Target: STAS/SEC14 domain-containing protein from Fulvivirga, possibly a single domain of it: MDKKVNCYYDQEKGIFYKKLSGDIYLGDLITSWESIIHAKLFPDHTKQFIIDYREARLRVDPDRVKDIANIYKERNHIFSKAKVALIMQKPEQVIMPILVNEEQCGVEFKPFYTEEAAVEWLNR

Starting minibinder: NLEKKVNKIADAFGIDPESRKLVMKQFKVLRRKFIRKAIKRGLSPEEVKKEVDEKMEKAMDEYVEHMKQIPGYKLQ

Backbone model:
């Protein structure tokens, strides 16, 4: 597992947590999901995800947002109807989830300031 | 005017110049995407403007709601 990515599955809540650190490029997003799925780090029925950017910076040009959405579209058998909450605490991070949502990839993305808010939204 | 609205939001929250540049770029990309989608659906120029303005307003409102939750970026 790449040291930029730490992950954990919460069996009680049914939530998969993916904590990122450092500069995160498009290749990192692709490779981390491929590794996580291959290693079967969450059950097949999981539809609640938290991606924690508190120690990370997304380094993907906004014009490449379709490439982010395609990661999920190409793995629709896993991610269809999933909710992905992103923990983002910097003003320049918040718009990317809005951009990804506009691609309508079958996954709902939303940024939150705290883990608690993210969990609350996932349970709705 | 998008630039004026984004700068007004950034001023209200005291967003630093470097972060403001990134925010501005992202909103410009979002607006372009809304325009392209509306044109692709066959909307008239007037319908495109109306739909894009509405979607941009929603996106800016969502951004503002998130910014209100960040303790270091309070309204000024």
């Amino acid at each position: 597992m790449d040291k930029k990515v730490n992950c954990y599955y919460d069996q009680e809540k049914g939530i998969f947590y993916k904590k990122l650190s450092g500069d995160i490029y498009l290749g990192d997003l692709i490779t981390s999901w491929e590794s996580i799925i291959h290693a079967k780090l969450f059950p097949d029925h999981t539809k609640q995800f938290i991606i924690d950017y508190r120690e990370a910076r997304l380094r993907v040009d906004p014009d490449r947002v379709k490439d982010i959405a395609n990661i999920y579209k190409e793995r629709n058998h896993i991610f269809s109807k999933a909710k992905v909450a992103l923990i983002m605490q910097k003003p320049e991070q918040v718009i990317m989830p809005i951009l990804v949502n506009e691609e309508q990839c079958g996954v709902e993305f939303k940024p939150f300031y705290t883990e608690e808010a993210a969990v609350e939204w996932l349970n709705r | 005017n998008l630039e004026k609205k984004v700068n007004k939001i950034a001023d209200a929250f005291g967003i630093d110049p470097e972060s403001r540049k990134l925010v501005m770029k992202q909103f410009k990309v979002l607006r372009r995407k809304f325009i392209r989608k509306a044109i692709k659906r066959g909307l008239s120029p007037e319908e495109v403007k109306k739909e894009v303005d509405e979607k941009m307003e929603k996106a800016m409102d969502e951004y503002v709601e998130h910014m209100k939750q960040i303790p270091g970026y309070k309204l000024q």

All structures and binding outcomes described here were computed, and none was measured in an assay.

## Design 1: Gln26Glu + Pro71Trp

The binder's Gln26, in helix 2, lay against target Pro62, Ile95 and Leu99 and hydrogen-bonded to the backbone of target Glu92. Its loop residue Pro71 touched target Tyr113. The predicted effect was negative relative to the starting design. Glu26 kept the packing but lost the hydrogen bond, probably because a carboxylate cannot donate one, and Trp71 found no lasting contact.

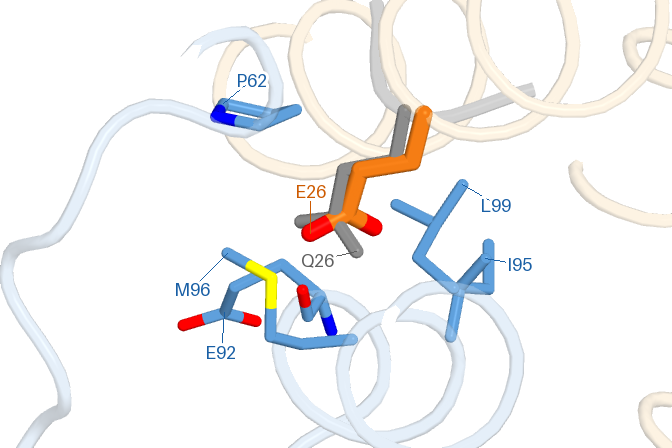
Gln26Glu near target Pro62, Glu92, Ile95 and Leu99, with the old side chain gray, the new one orange and target residues blue. These views use one predicted model apiece and draw its polar contacts as dashes; some don't hold up in repeat predictions, and the text doesn't count them.

## Design 2: Val23Ile + Lys25Arg + Ile70Val

On the binder, Val23 touched target Glu92 and Ile95, Lys25 paired with target Asp61 beside Pro62, and Ile70 met target Gln89 and Tyr113. Together the replacements gave a predicted gain, and this design became the current lead. Ile23 also reached target Pro91, Arg25 formed salt bridges with both Asp61 and Asp63, and Val70 retained only Tyr113. Fuller packing and arginine's broader charged group may both have helped.

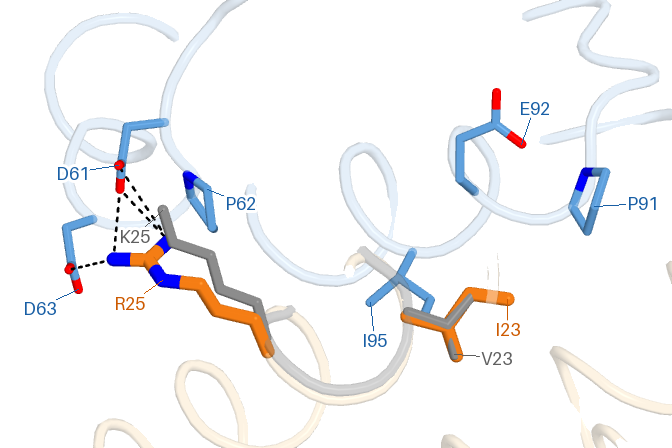
Val23Ile and Lys25Arg with target Asp61, Pro62, Asp63, Pro91, Glu92 and Ile95.

## Design 3: Leu22Phe + Phe27Asn + Ala59Val

The binder's Leu22 rested on target Glu92 and its Phe27 on target Ile95, while Ala59 in helix 3 only grazed target Ile98. A large predicted loss followed. Phe22 added target Pro62 and Val59 settled against Ile98, but Asn27 almost left Ile95. Placing a small polar amide beside that hydrophobic side chain may have outweighed the added packing.

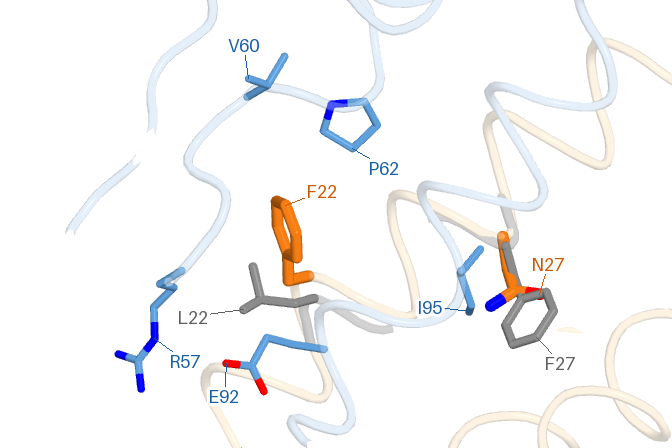
Leu22Phe and Phe27Asn near target Pro62, Glu92 and Ile95.

## Design 4: Phe34Lys + His66Ser + Gln69Ile

Binder Phe34 leaned on target Glu102, and binder Gln69 brushed target Tyr113. The binder's His66 hydrogen-bonded to the backbone of target Met88 amid Val94, Pro111, Phe112 and Tyr113. Against the current lead, the predicted effect was negative. Lys34 gained a salt bridge to Glu102 and Ile69 covered Phe112 and Tyr113, but Ser66 touched only Val94. Serine was probably too short to fill the histidine's niche.

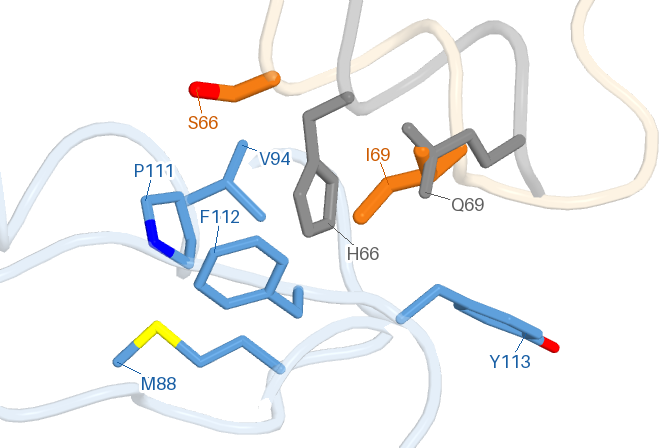
His66Ser and Gln69Ile with target Met88, Val94, Pro111, Phe112 and Tyr113.

## Design 5: Phe27Leu + Val29Trp

In the current lead, Phe27 contacted target Ile95 and Val29 contacted target Pro62. The pair produced a predicted loss. Leu27 kept Ile95, and Trp29 spread across target Pro62, Asp63 and Leu99. However, the binder's Arg25 and Arg32 both lost their salt bridges to Asp63, suggesting that the bulky indole crowded them out.

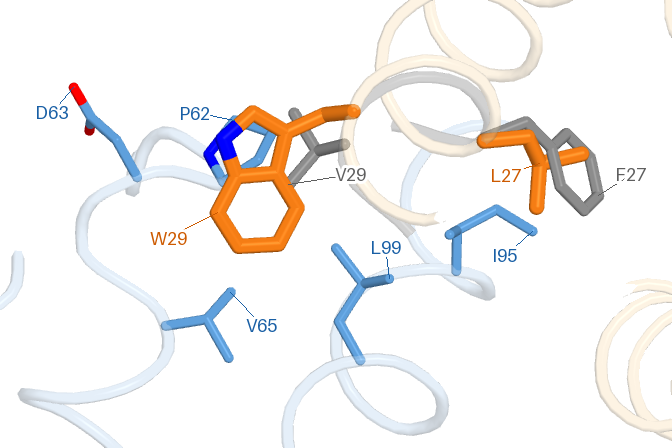
Val29Trp and Phe27Leu near target Pro62, Asp63, Ile95 and Leu99.

## Design 6: Phe27Asp + Arg32Gln

These replacements removed the binder's Phe27 ring from target Ile95 and its Arg32 charge from target Asp63. The predicted effect was strongly negative. The complex could not be modelled reliably, so the new contacts were unknown. A carboxylate beside a hydrophobic residue and a missing salt bridge were both plausible costs.

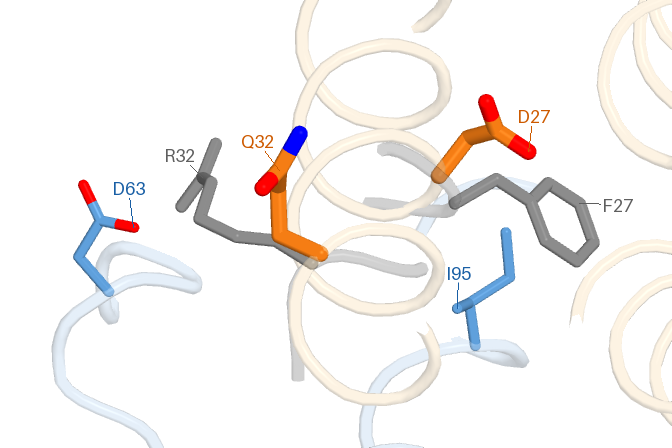
Phe27Asp and Arg32Gln with target Asp63 and Ile95.

## Design 7: Phe34Tyr + Tyr63Phe + His66Lys

The binder's Tyr63 hydrogen-bonded to the backbone of target Pro91 and packed against Pro91, Val94 and Ile95. Binder His66 bonded to target Met88, and binder Phe34 touched target Glu102. This design suffered a large predicted loss. Tyr34 kept Glu102, but Phe63 lost Pro91 altogether. Lys66 bonded to the backbone of target Pro111 instead of Met88, left Phe112 and Tyr113, and approached target Lys110. Charge repulsion and thinner packing probably contributed.

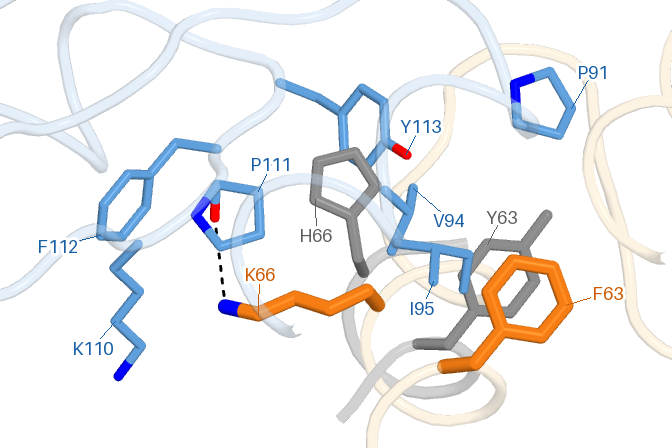
His66Lys and Tyr63Phe among target Pro91, Val94, Ile95, Lys110, Pro111 and Phe112.

## Design 8: Ala59Met + Tyr63Gly + Gln69Met

Within binder helix 3, Ala59 and Gln69 scarcely reached target Ile98 and Tyr113, respectively, whereas Tyr63 covered target Pro91, Val94 and Ile95. The result was a large predicted loss, with no dependable model of the complex. Glycine was the likeliest cause, since it removed a central ring and tends to destabilize helices, though the methionines were not tested separately.

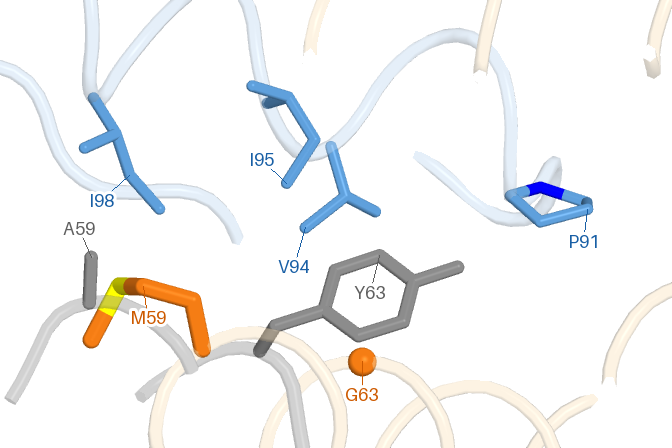
Tyr63Gly and Ala59Met near target Pro91, Val94, Ile95 and Ile98.

## Design 9: Leu22Gly + Phe34His

Binder Leu22 and Phe34 lay against target Glu92 and Glu102, respectively. Replacing both had a negative predicted effect. His34 still touched Glu102, while Gly22 had no persistent contact. Lost packing and a more flexible helix 2 could explain the outcome, although the more polar histidine may have shared the cost.

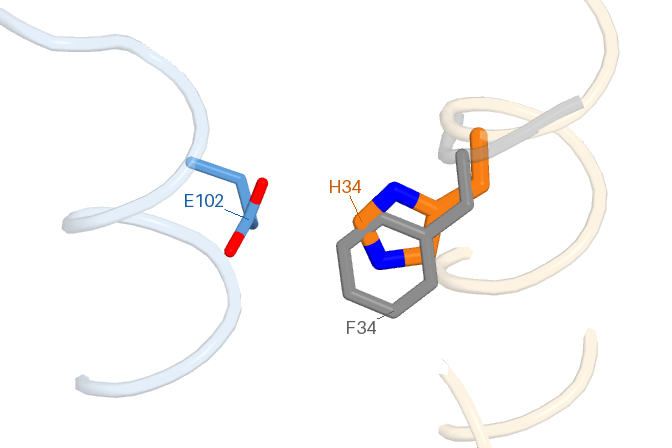
Phe34His beside target Glu102.

## Design 10: Ser19Thr + Glu62Phe

The binder's Ser19 hydrogen-bonded to target Glu92, and its Glu62 made only glancing contact with target Ile98. The predicted effect was positive, making this design the current lead, with the Design 2 replacements retained. Thr19 traded the hydrogen bond for packing against target Pro91 and Glu92. Phe62 covered target Ile98, Lys110 and Pro111, and binder Gln26, Val29 and Leu30 picked up target Met96, Leu99 and Ile98, respectively. Burying more nonpolar surface was the likely benefit.

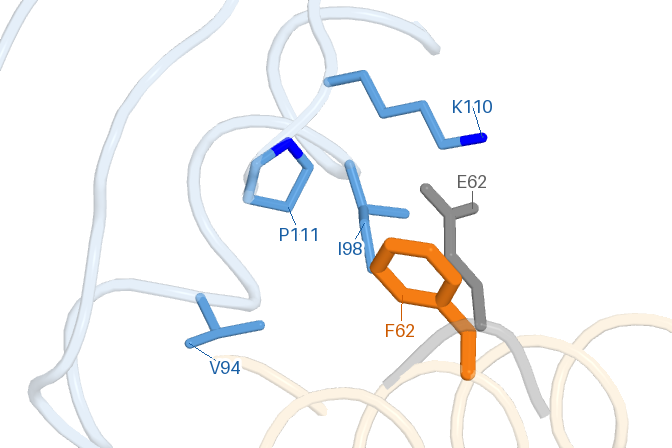
Glu62Phe with target Val94, Ile98, Lys110 and Pro111.

## Design 11: Leu22His + Arg25Asn + Val29Ile

In the current lead, Leu22 touched target Glu92, Arg25 bridged target Asp61 and Asp63, and Val29 sat against target Pro62 and Leu99. The combination brought a large predicted loss. His22 made no stable contact, Asn25 lost both salt bridges, and Ile29 shifted from Leu99 toward Asp63. A short, neutral residue at binder position 25 probably left the acidic loop poorly matched.

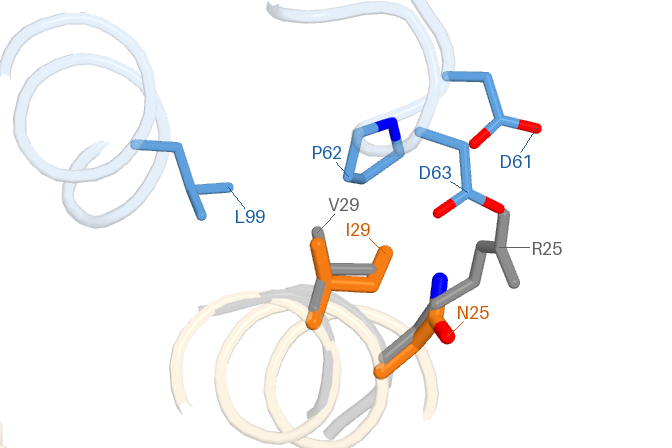
Val29Ile and Arg25Asn near target Asp61, Pro62, Asp63 and Leu99.

## Design 12: Ile23Tyr + Val70Asn

Binder Ile23 packed against target Pro91 and Ile95, and binder Val70 now rested on target Gln89. Here the predicted effect was strongly negative. Asn70 hydrogen-bonded to target Tyr113 and the Gln89 backbone, but Tyr23 left Ile95 and only skimmed Pro91 and Glu92. Binder Ile15 also lost Pro91. The tyrosine may have been too large for this site, a cost the new hydrogen bonds apparently could not repay.

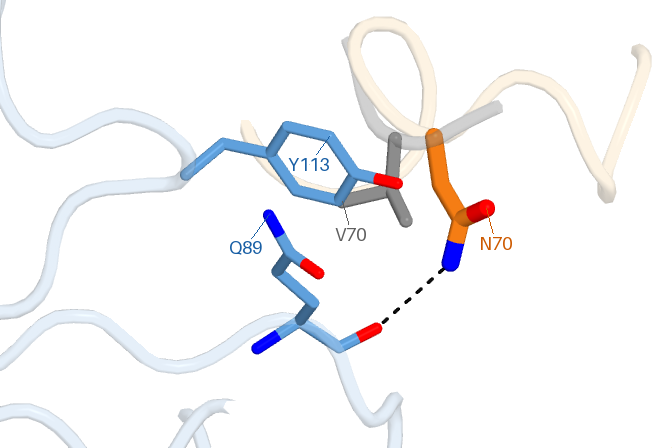
Val70Asn with target Gln89 and Tyr113.

## Design 13: Arg25Lys + Phe27Leu + Lys33Ile

The binder's Arg25 paired with target Asp61 and Asp63, its Phe27 touched target Ile95, and its Lys33 paired with target Glu103 beside Leu99. Predicted binding was essentially unchanged, and the current lead stayed. Lys25 kept the Asp61 salt bridge, Leu27 kept Ile95, and Ile33 barely reached the target. A positive charge at binder position 25 and a hydrophobic residue at 27 seemed sufficient, and the Glu103 salt bridge looked dispensable.

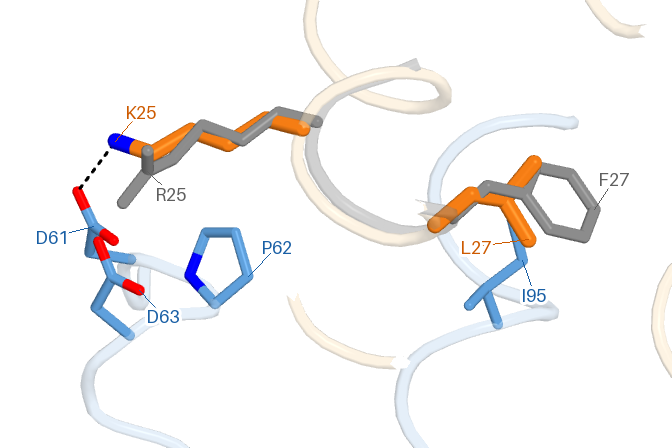
Arg25Lys and Phe27Leu near target Asp61, Pro62, Asp63 and Ile95.

## Design 14: Gln26Met + Arg32Val

Binder Gln26 bonded to the backbone of target Glu92 among Pro62, Ile95 and Met96, while binder Arg32 paired with target Asp63. A predicted loss resulted. Met26 packed against Pro62, Glu92 and Ile95 without the hydrogen bond, and Val32 fell out of contact. Either missing polar interaction could have been responsible.

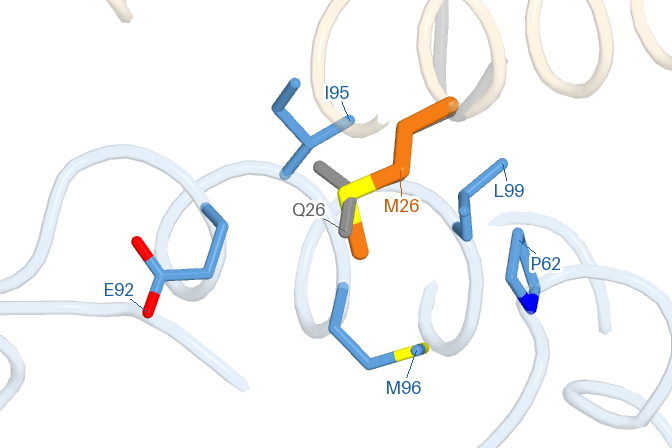
Gln26Met among target Pro62, Glu92, Ile95, Met96 and Leu99.

## Design 15: Gln26Tyr + Phe34His + Met67Trp

Before replacement, the binder's Gln26 bonded to the backbone of target Glu92, Phe34 touched target Glu102, and Met67 touched target Pro91. The predicted loss was large. Tyr26 bonded to the backbone of target Val60 instead, His34 kept Glu102, and Trp67 spread over target Gln89, Lys90, Pro91, Val94 and Tyr113. Binder Thr19, Val29 and Val70 each lost packing, so the large rings may have disturbed the fit, but the contacts did not explain the size of the loss.

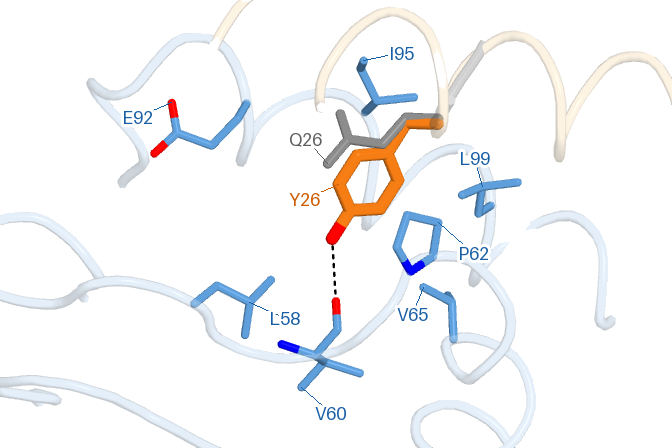
Gln26Tyr near target Val60, Pro62, Glu92, Ile95 and Leu99.

## Design 16: Ile15Gln + Ile23Pro

The binder's loop residue Ile15 touched target Pro91, and its Ile23 touched both Pro91 and Ile95. The predicted effect was about neutral, leaving the current lead in place. Gln15 lost contact and Pro23 lay against target Pro91 and Glu92. Binder Thr19 and Tyr73 left Pro91 and binder Tyr63 lost its hydrogen bond there, while binder Phe13 moved in. This region seemed able to repack, though tolerance of a helical proline was surprising.

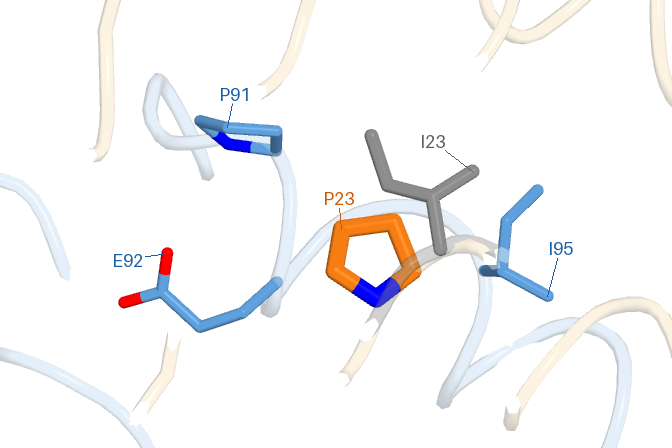
Ile23Pro with target Pro91, Glu92 and Ile95.

## Design 17: Arg25Tyr + Val29Asn

Binder Arg25 formed salt bridges with target Asp61 and Asp63, and binder Val29 touched target Pro62 and Leu99. The replacements led to a predicted loss. Tyr25 hydrogen-bonded to Asp61 and Asn29 to Asp63, but the Leu99 contact disappeared, as did the salt bridge from binder Arg32. Neutral hydrogen bonds were apparently poor substitutes for charge pairing at this loop.

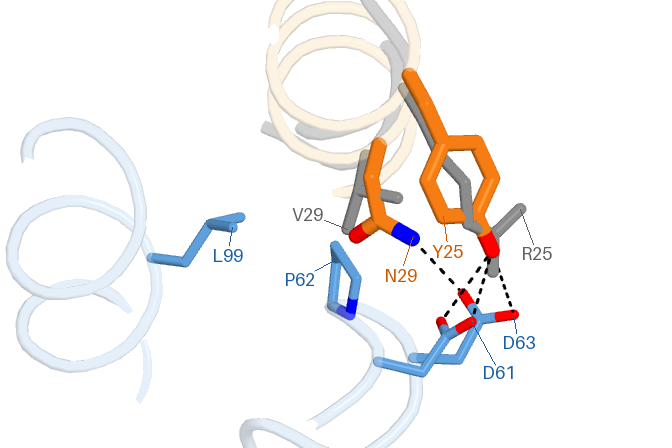
Arg25Tyr and Val29Asn near target Asp61, Pro62, Asp63 and Leu99.

## Design 18: Thr19Gln + Leu30Ser + Phe62Gln

On the binder, Thr19 touched target Pro91 and Glu92, Leu30 covered target Ile98 and Leu99, and Phe62 spanned target Ile98, Lys110 and Pro111. The predicted effect was strongly negative. Gln19 hydrogen-bonded to Glu92, but Ser30 kept only Leu99 and Gln62 only Ile98. New salt bridges from binder Lys55 and Lys58 to target Glu102 apparently could not offset the lost hydrophobic cover.

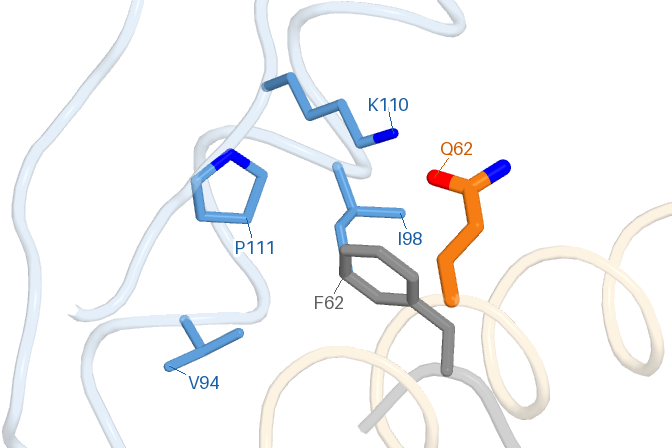
Phe62Gln with target Val94, Ile98, Lys110 and Pro111.

## The final design and what the predictions favored

Design 10 was the best overall, carrying Ser19Thr + Val23Ile + Lys25Arg + Glu62Phe + Ile70Val. It had a confidently modelled interface and a large predicted gain over the start.

Final sequence: NLEKKVNKIADAFGIDPETRKLIMRQFKVLRRKFIRKAIKRGLSPEEVKKEVDEKMEKAMDFYVEHMKQVPGYKLQ

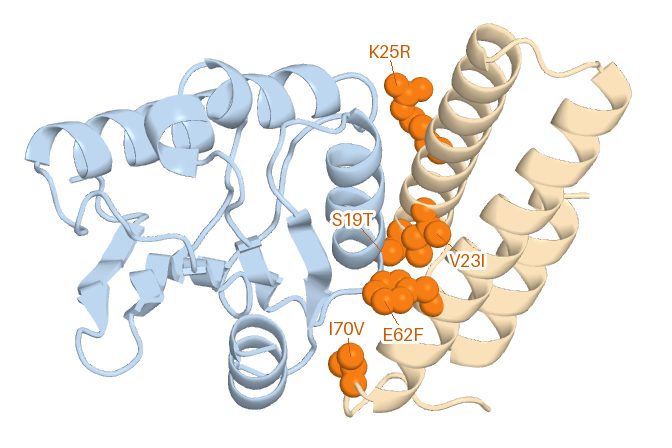
The final complex, with the target pale blue, the binder pale orange and side chains that differ from the start as orange spheres.

Because replacements always came in groups, individual preferences remained inferences. The predictions favored hydrophobic cover for the target surface formed by Pro91, Val94, Ile95, Ile98, Leu99 and Pro111. On the binder, this meant compact residues at 23 and 29, phenylalanine or leucine at 27, leucine at 22 and 30, and aromatic rings at 62 and 63.

At the target's acidic Asp61 and Asp63 loop, they favored arginine or lysine at binder position 25 and arginine at 32. Binder Gln26 and His66 combined packing with hydrogen bonds to the target backbone, and every design replacing either showed a predicted loss. The same held for binder Phe34, for less obvious reasons, whereas binder positions 15 and 33 appeared tolerant.

The predictions argued against polar residues at binder positions 27, 30 and 62, bulky rings at 23, 26 and 29, glycine in the contact helices, and a positive charge at 66 near target Lys110. Added contacts generally went unrewarded when they came at the expense of this hydrophobic cover or the charge pairing at the acidic loop.